A lone tryptophan, on a strand beside a largely helical surface, is the most distinctive residue of this site on a bacterial RelE/ParE family toxin from a type II toxin-antitoxin system. The binder is a nanobody, numbered sequentially along its chain. All structures and outcomes here are computed, with a model's score for the interface standing in for measured binding.

Target: MAYKIEWDIRAYRELKEINNKDAVRILNAVNKLYKQPYVSGEPLEGKFKGKYRMRVGDYRVIYWVKEDEKTVYIISVGHRKDIYR

Starting nanobody: EVQLVESGGGLVEAGGSLRLSCVASGLTHLLLVMAWFRQVPGQEREFVSHIILKLGKTYYADSVKGRFTISRDNAKNAMYLQMNELKPDDTAVYYCAAVFEIEDNMRLPENYDFWGQGTQVTVSS

The two are predicted to dock like this:
Amino acid sequence: MAYKIEWDIRAYRELKEINNKDAVRILNAVNKLYKQPYVSGEPLEGKFKGKYRMRVGDYRVIYWVKEDEKTVYIISVGHRKDIYR
Amino acid sequence: EVQLVESGGGLVEAGGSLRLSCVASGLTHLLLVMAWFRQVPGQEREFVSHIILKLGKTYYADSVKGRFTISRDNAKNAMYLQMNELKPDDTAVYYCAAVFEIEDNMRLPENYDFWGQGTQVTVSS
């Protein structure tokens, strides 16, 4: 079962600020969420409960799985020490 | 999974312009790179241009820089090649190509999984 992948405008802007090499790695990794989004990332706790995190080198991708729409929604992309603001 | 259909080819005099279109259908939301290649009979496919769709970053073969412009319209799932200052050496069949994964060298035809049927461009002197 395949999921659509949609980017929040903020996450998209964050991606475009990342150097090309790392942005490409992030894009490739995000594309792989279309099949197994619940397994490919880690569920978050606390104030981010219900969301997932995927690690790509020094970067983290935060996403939400909207099961009723079969959509992975990319919420934010950033360096590991900056992502939880 | 993805079908690509090129259009816009034709006969044009040297110095003229053409705009090629490539329309994608199928699993288009997974496309990360689209490209143009061209081929003269008896020769290998030659890289012309590619675009990283999400980043809008464009890349060109040296032989077409400053004359050709690649662009995209994500709402229409379309990619374009504006070809200006055409030369007889630009005569070829032009192919649209696309892929779900970005590799280190996107100038190589073997790194693209989906291909169109081609559209002929002929530049007369």

Each candidate is made from, and compared with, the best design so far, called the reference. Mutations always belong to the nanobody.

The first candidate is L32M+K54F+K57T+I102V. In the reference, L32 rests against target L27, N28 and N31, K54 against Y12 and L27, K57 against N20, and I102 against V24. The candidate is predicted to bind more weakly. F54 reaches target W7 and L15 but loses the backbone hydrogen bond to Y12, while M32 loses N28. Either loss may matter, and a new salt bridge from nanobody E101 to target K32 does not compensate.

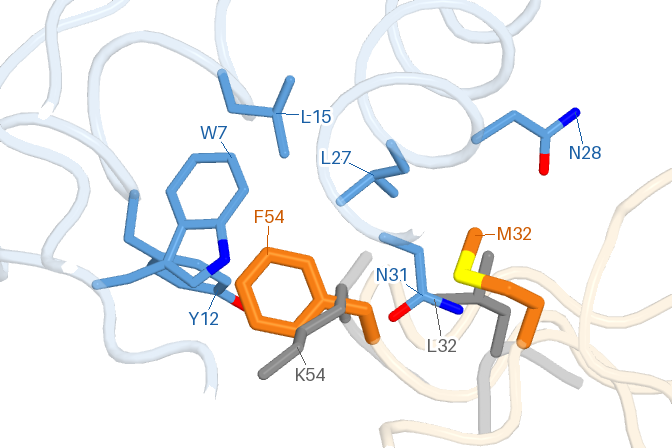
K54F and L32M near target W7, Y12, L27 and N31, with old side chains gray, new ones orange and target residues blue. In every panel, a dashed line is a polar contact in that particular model; a bond that most other predictions lack is treated as absent in the text.

L30V+L55Q alters CDR1 L30, which touches target Y34 and hydrogen-bonds through the backbone to N31, and CDR2 L55, which lies on target L15, A23 and L27. This is a far poorer predicted binder, with no reliable placement on the toxin. A polar glutamine plausibly suits that nonpolar patch badly, though the shorter valine could also contribute.

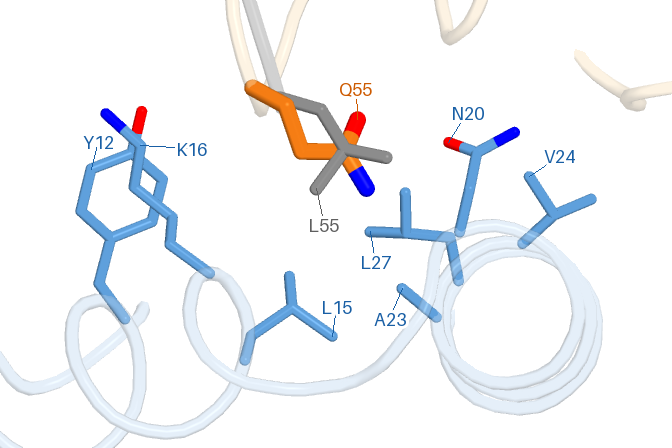
L55Q, overlaid on the reference pose, near target L15, A23 and L27.

K54L+K57T replaces the CDR2 lysines that meet target Y12 and L27 (K54) and N20 (K57). Predicted binding is essentially unchanged, and the reference stays. L54 keeps the Y12 hydrogen bond and adds W7 and L15, whereas T57 only grazes N20. A gain and a loss may cancel, or both may be unimportant.

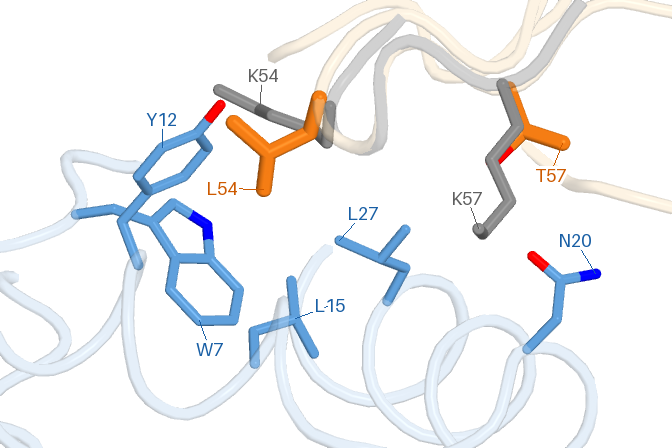
K54L and K57T with target W7, Y12, L15, N20 and L27.

L30I+I102W changes the leucine beside target Y34 and the CDR3 isoleucine that touches V24 and forms a backbone hydrogen bond with N28. The candidate is far inferior by the score, and its binding mode is unresolved. Branching near the backbone at 30 or added bulk at 102 could be responsible.

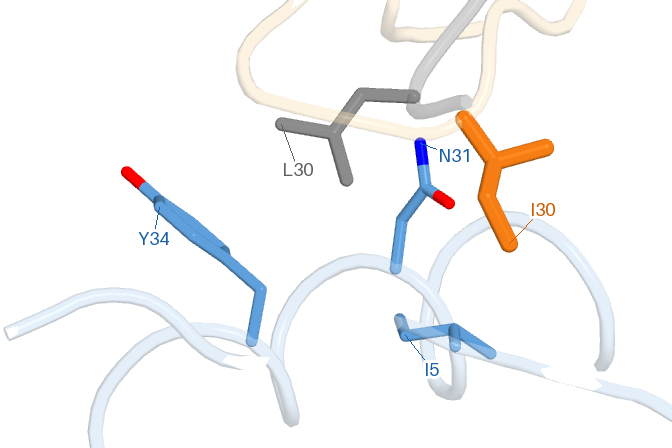
L30I, overlaid on the reference pose, beside target I5, N31 and Y34.

F100E+I102V involves F100, whose contact is a backbone hydrogen bond to target N31, and I102, next to V24 and N28. The candidate is level with the reference by the score and is not retained. These contacts all persist, suggesting that position 100 does not need its ring and that valine is large enough at 102.

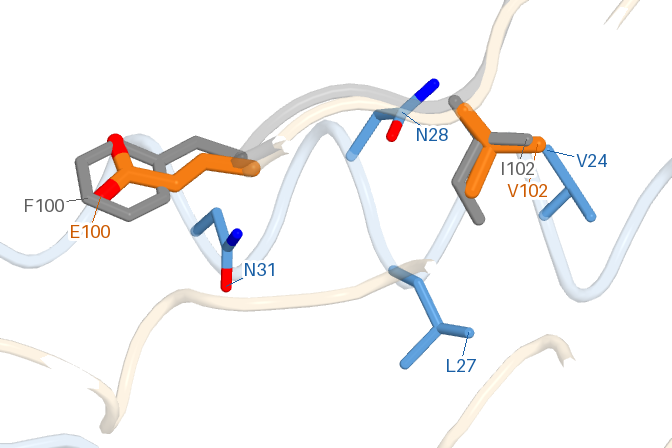
I102V and F100E with target V24, L27, N28 and N31.

L32F+K54Y+Y59N+E101D combines mutations at L32 (on target L27, N28 and N31) and K54 (on Y12 and L27) with others at Y59 and E101, which only brush N20 and N28, respectively. It is predicted to bind much more weakly and has no dependable pose. The new rings may crowd the surface around target L27, but no single mutation can be blamed.

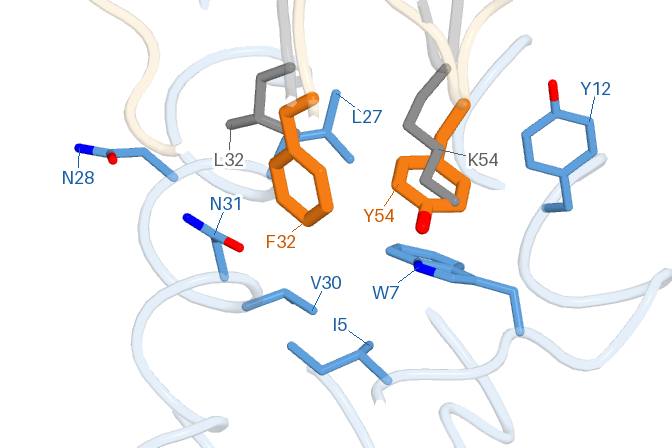
K54Y and L32F near target W7, Y12, L27, N28 and N31.

L32I+L55Y replaces two leucines that share target L27, with L55 also covering L15 and A23. A far poorer predicted binder results, without a settled orientation. Tyrosine may be too large for the space at 55, or isoleucine the wrong shape at 32.

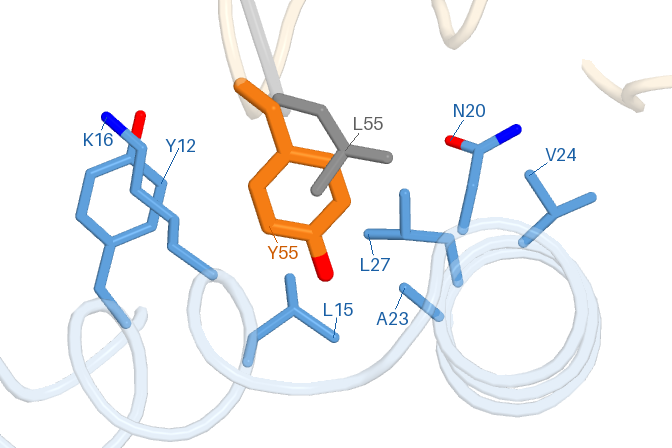
L55Y, overlaid on the reference pose, facing target L15, A23 and L27.

L32M+L55Y mutates the same leucines around target L27, now with a flexible methionine at 32. This candidate is also predicted to bind far more weakly, again with an uncertain pose. Because M32 allowed a defined complex in the first candidate, the tyrosine is the likelier cause.

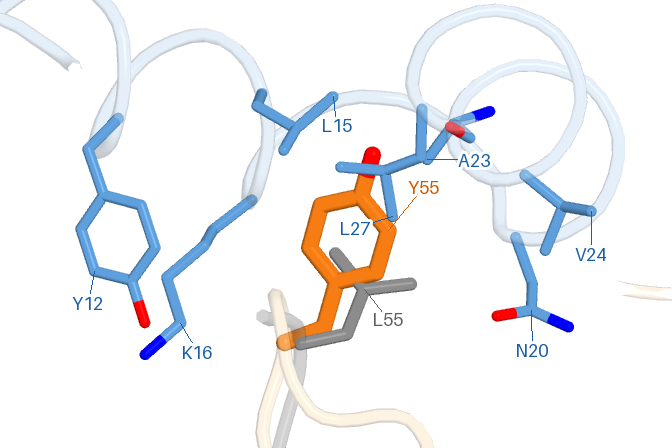
L55Y, superposed on the reference pose, with target L15, N20, A23 and L27.

In L32Y+E101Q, the original leucine sits on target L27, N28 and N31, and the glutamate is marginal to N28. By the score the candidate is greatly inferior, and no trustworthy complex emerges. Together with the phenylalanine variant, this suggests little room for a ring at 32, although both candidates also mutate E101.

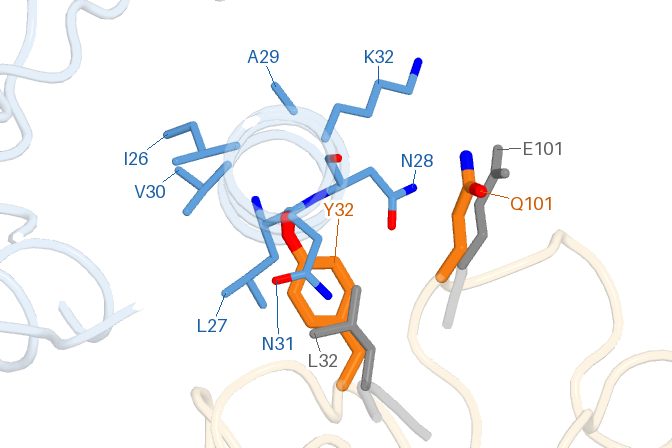
L32Y and E101Q beside target L27, N28, N31 and K32.

I52Y+L55E changes I52, at the fringe of target V24 and L27, and L55, on L15, A23 and L27. Predicted binding is much weaker, and the nanobody cannot be placed reliably. Burying a carboxylate against nonpolar residues would be costly, and the larger residue at 52 may add strain.

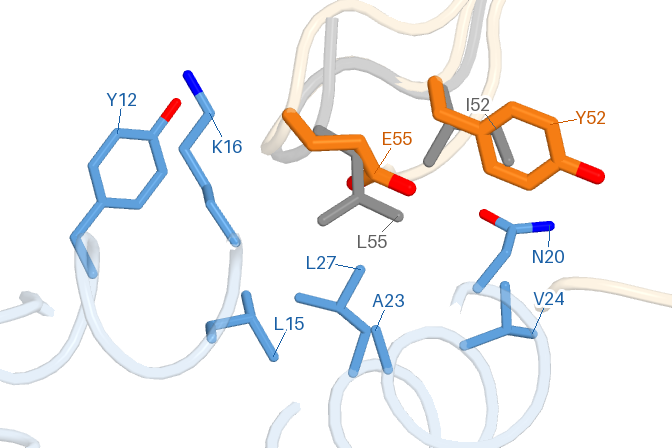
L55E and I52Y, overlaid on the reference pose, near target L15, A23, V24 and L27.

H29S+K57I replaces a CDR1 histidine lying against target K4 and the lysine against N20. The candidate is predicted to bind more tightly and becomes the reference. S29 hydrogen-bonds to the backbone of target I5, I57 maintains contact with N20, and nanobody I102 now reaches target L27. A small hydroxyl plausibly suits the strand backbone, and removing a lysine may help against this basic toxin, but the two effects are not separated.

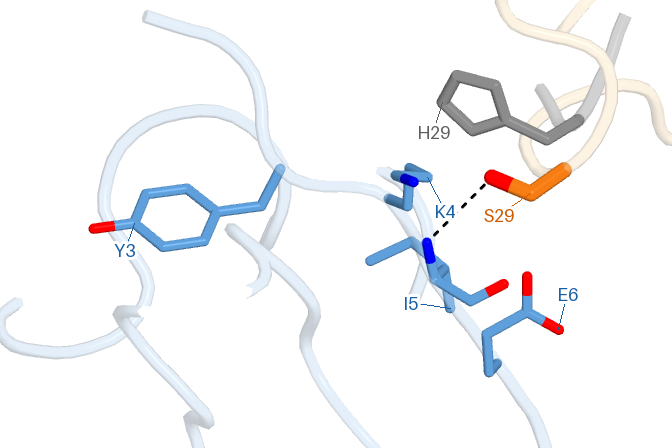
H29S beside target Y3, K4, I5 and E6.

K54M+F100L+N105D+D113S alters K54 (on target Y12 and L27), F100 (bonded to N31) and two CDR3 residues with no persistent contact. It is superior by the score and is carried forward. M54 adds target W7 while preserving the Y12 backbone bond, L100 keeps the N31 bond, and I102 loses target L27. Methionine may fit this aromatic region well, but L54 also reached W7 without a net gain, so the other mutations may contribute.

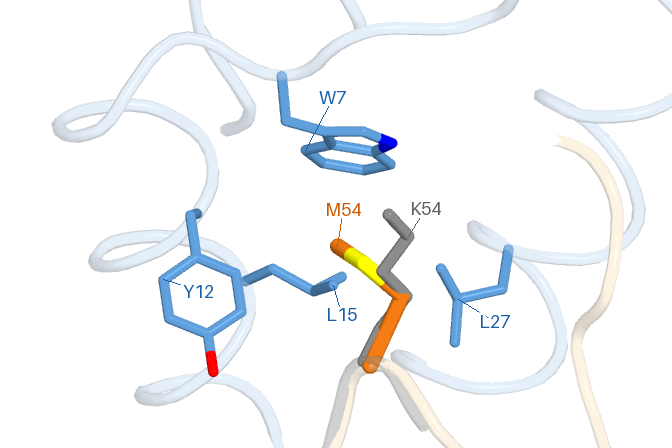
K54M with target W7, Y12, L15 and L27.

L31I+E103K changes a CDR1 and a CDR3 residue, neither in sustained contact with the toxin. The candidate is a better predicted binder and takes over as the reference. The new residues make no lasting contact either, so the contacts do not explain the result. An effect on loop conformation is possible.

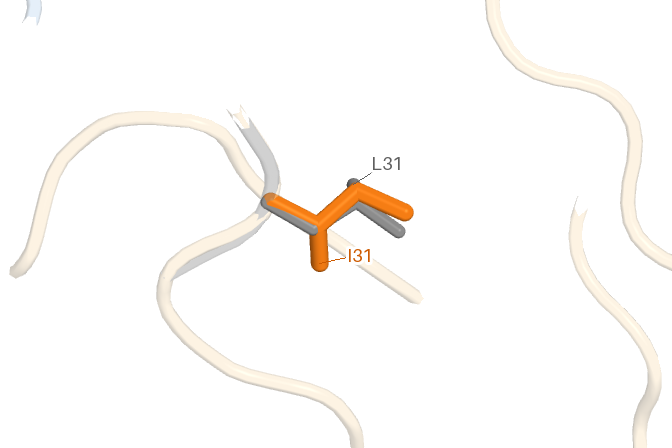
L31I, with no target residue close enough to be drawn.

L100R+I102T mutates the residues that form backbone bonds to target N31 and N28, the latter mutation also affecting the contact with V24. It is predicted to bind far more weakly. These contacts survive, and T102 adds a hydrogen bond to N28. Elsewhere, however, S29 loses its bond to target I5, L32 loses N31, and M54 loses a contact the reference makes with L15. The CDR3 mutations may shift the whole nanobody.

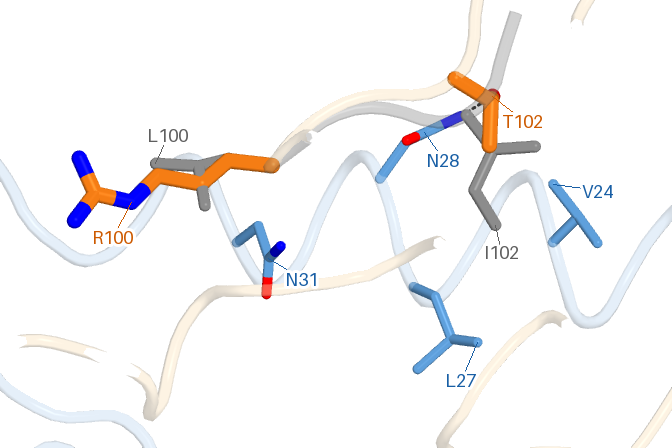
I102T and L100R with target V24, L27, N28 and N31.

L100H+I102W places rings at the same positions, beside target N31, N28 and V24. The candidate is far inferior by the score. Local contacts again remain, but S29 and L30 lose target I5, and L32 loses N31. Since position 100 accommodated phenylalanine earlier, the tryptophan is the more plausible source of the disturbance, though it is not isolated.

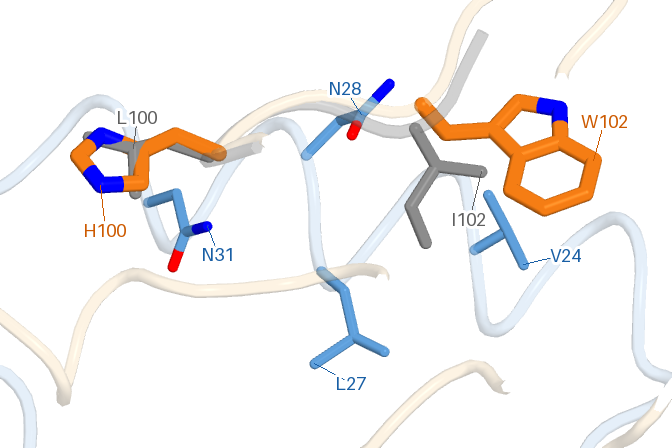
I102W and L100H with target V24, L27, N28 and N31.

S29N+E101D changes the serine bonded to the target I5 backbone and the glutamate that skims N28. This is a poorer predicted binder. N29 keeps the bond and touches target K4, and D101 hydrogen-bonds to N28, but M54 loses L15. The added polar contacts may come at the expense of nonpolar packing.

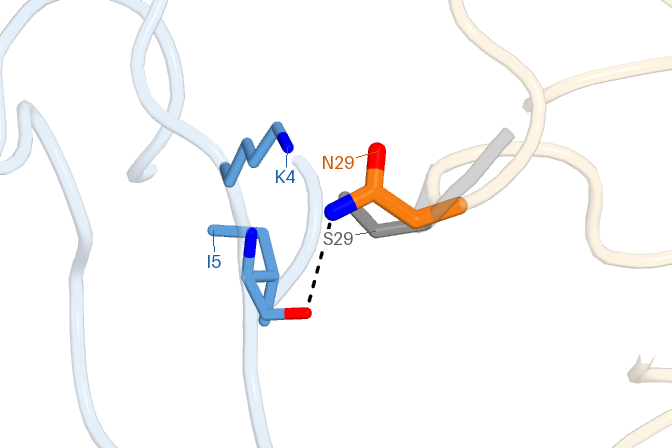
S29N beside target K4 and I5.

The best design overall carries H29S+L31I+K54M+K57I+F100L+E103K+N105D+D113S. It is predicted to bind far more tightly than the starting nanobody, and its interface is modelled with confidence.

Final nanobody: EVQLVESGGGLVEAGGSLRLSCVASGLTSLILVMAWFRQVPGQEREFVSHIILMLGITYYADSVKGRFTISRDNAKNAMYLQMNELKPDDTAVYYCAAVLEIKDDMRLPENYSFWGQGTQVTVSS

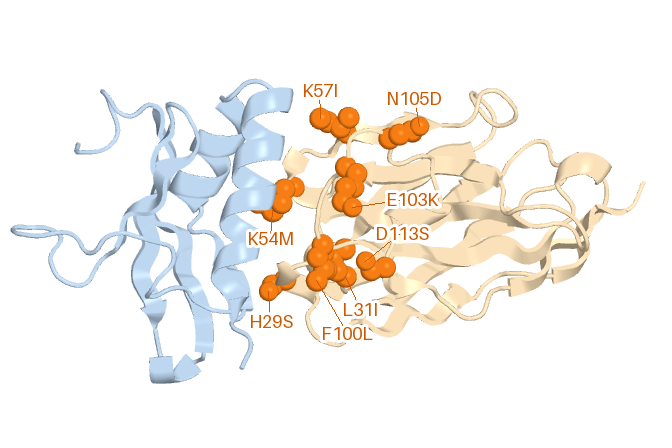
The whole final complex, with the target pale blue, the nanobody pale orange and side chains that differ from the start as orange spheres.

The predictions favor aliphatic side chains of moderate size around target L27, together with backbone hydrogen bonds to I5, Y12, N28 and N31. On the nanobody, they favor leucine at 30 (against target I5 and Y34), at 32 (against L27 and N31) and at 55 (against L15, A23 and L27). The best design also has a small hydroxyl at 29 for the target strand, methionine at 54 for W7 and Y12, and isoleucine at 57 for N20. Position 102 suits isoleucine or valine against target V24, while 100 bonds through the backbone and accepts phenylalanine, leucine or glutamate.

The predictions disfavor candidates with rings at 32 or 54, polar or bulky residues at 55, branching near the backbone at 30, tryptophan or threonine at 102, and arginine or histidine at 100. Every candidate combines mutations, so these preferences are inferences. Extra polar contacts do not by themselves improve predicted binding when existing packing is lost.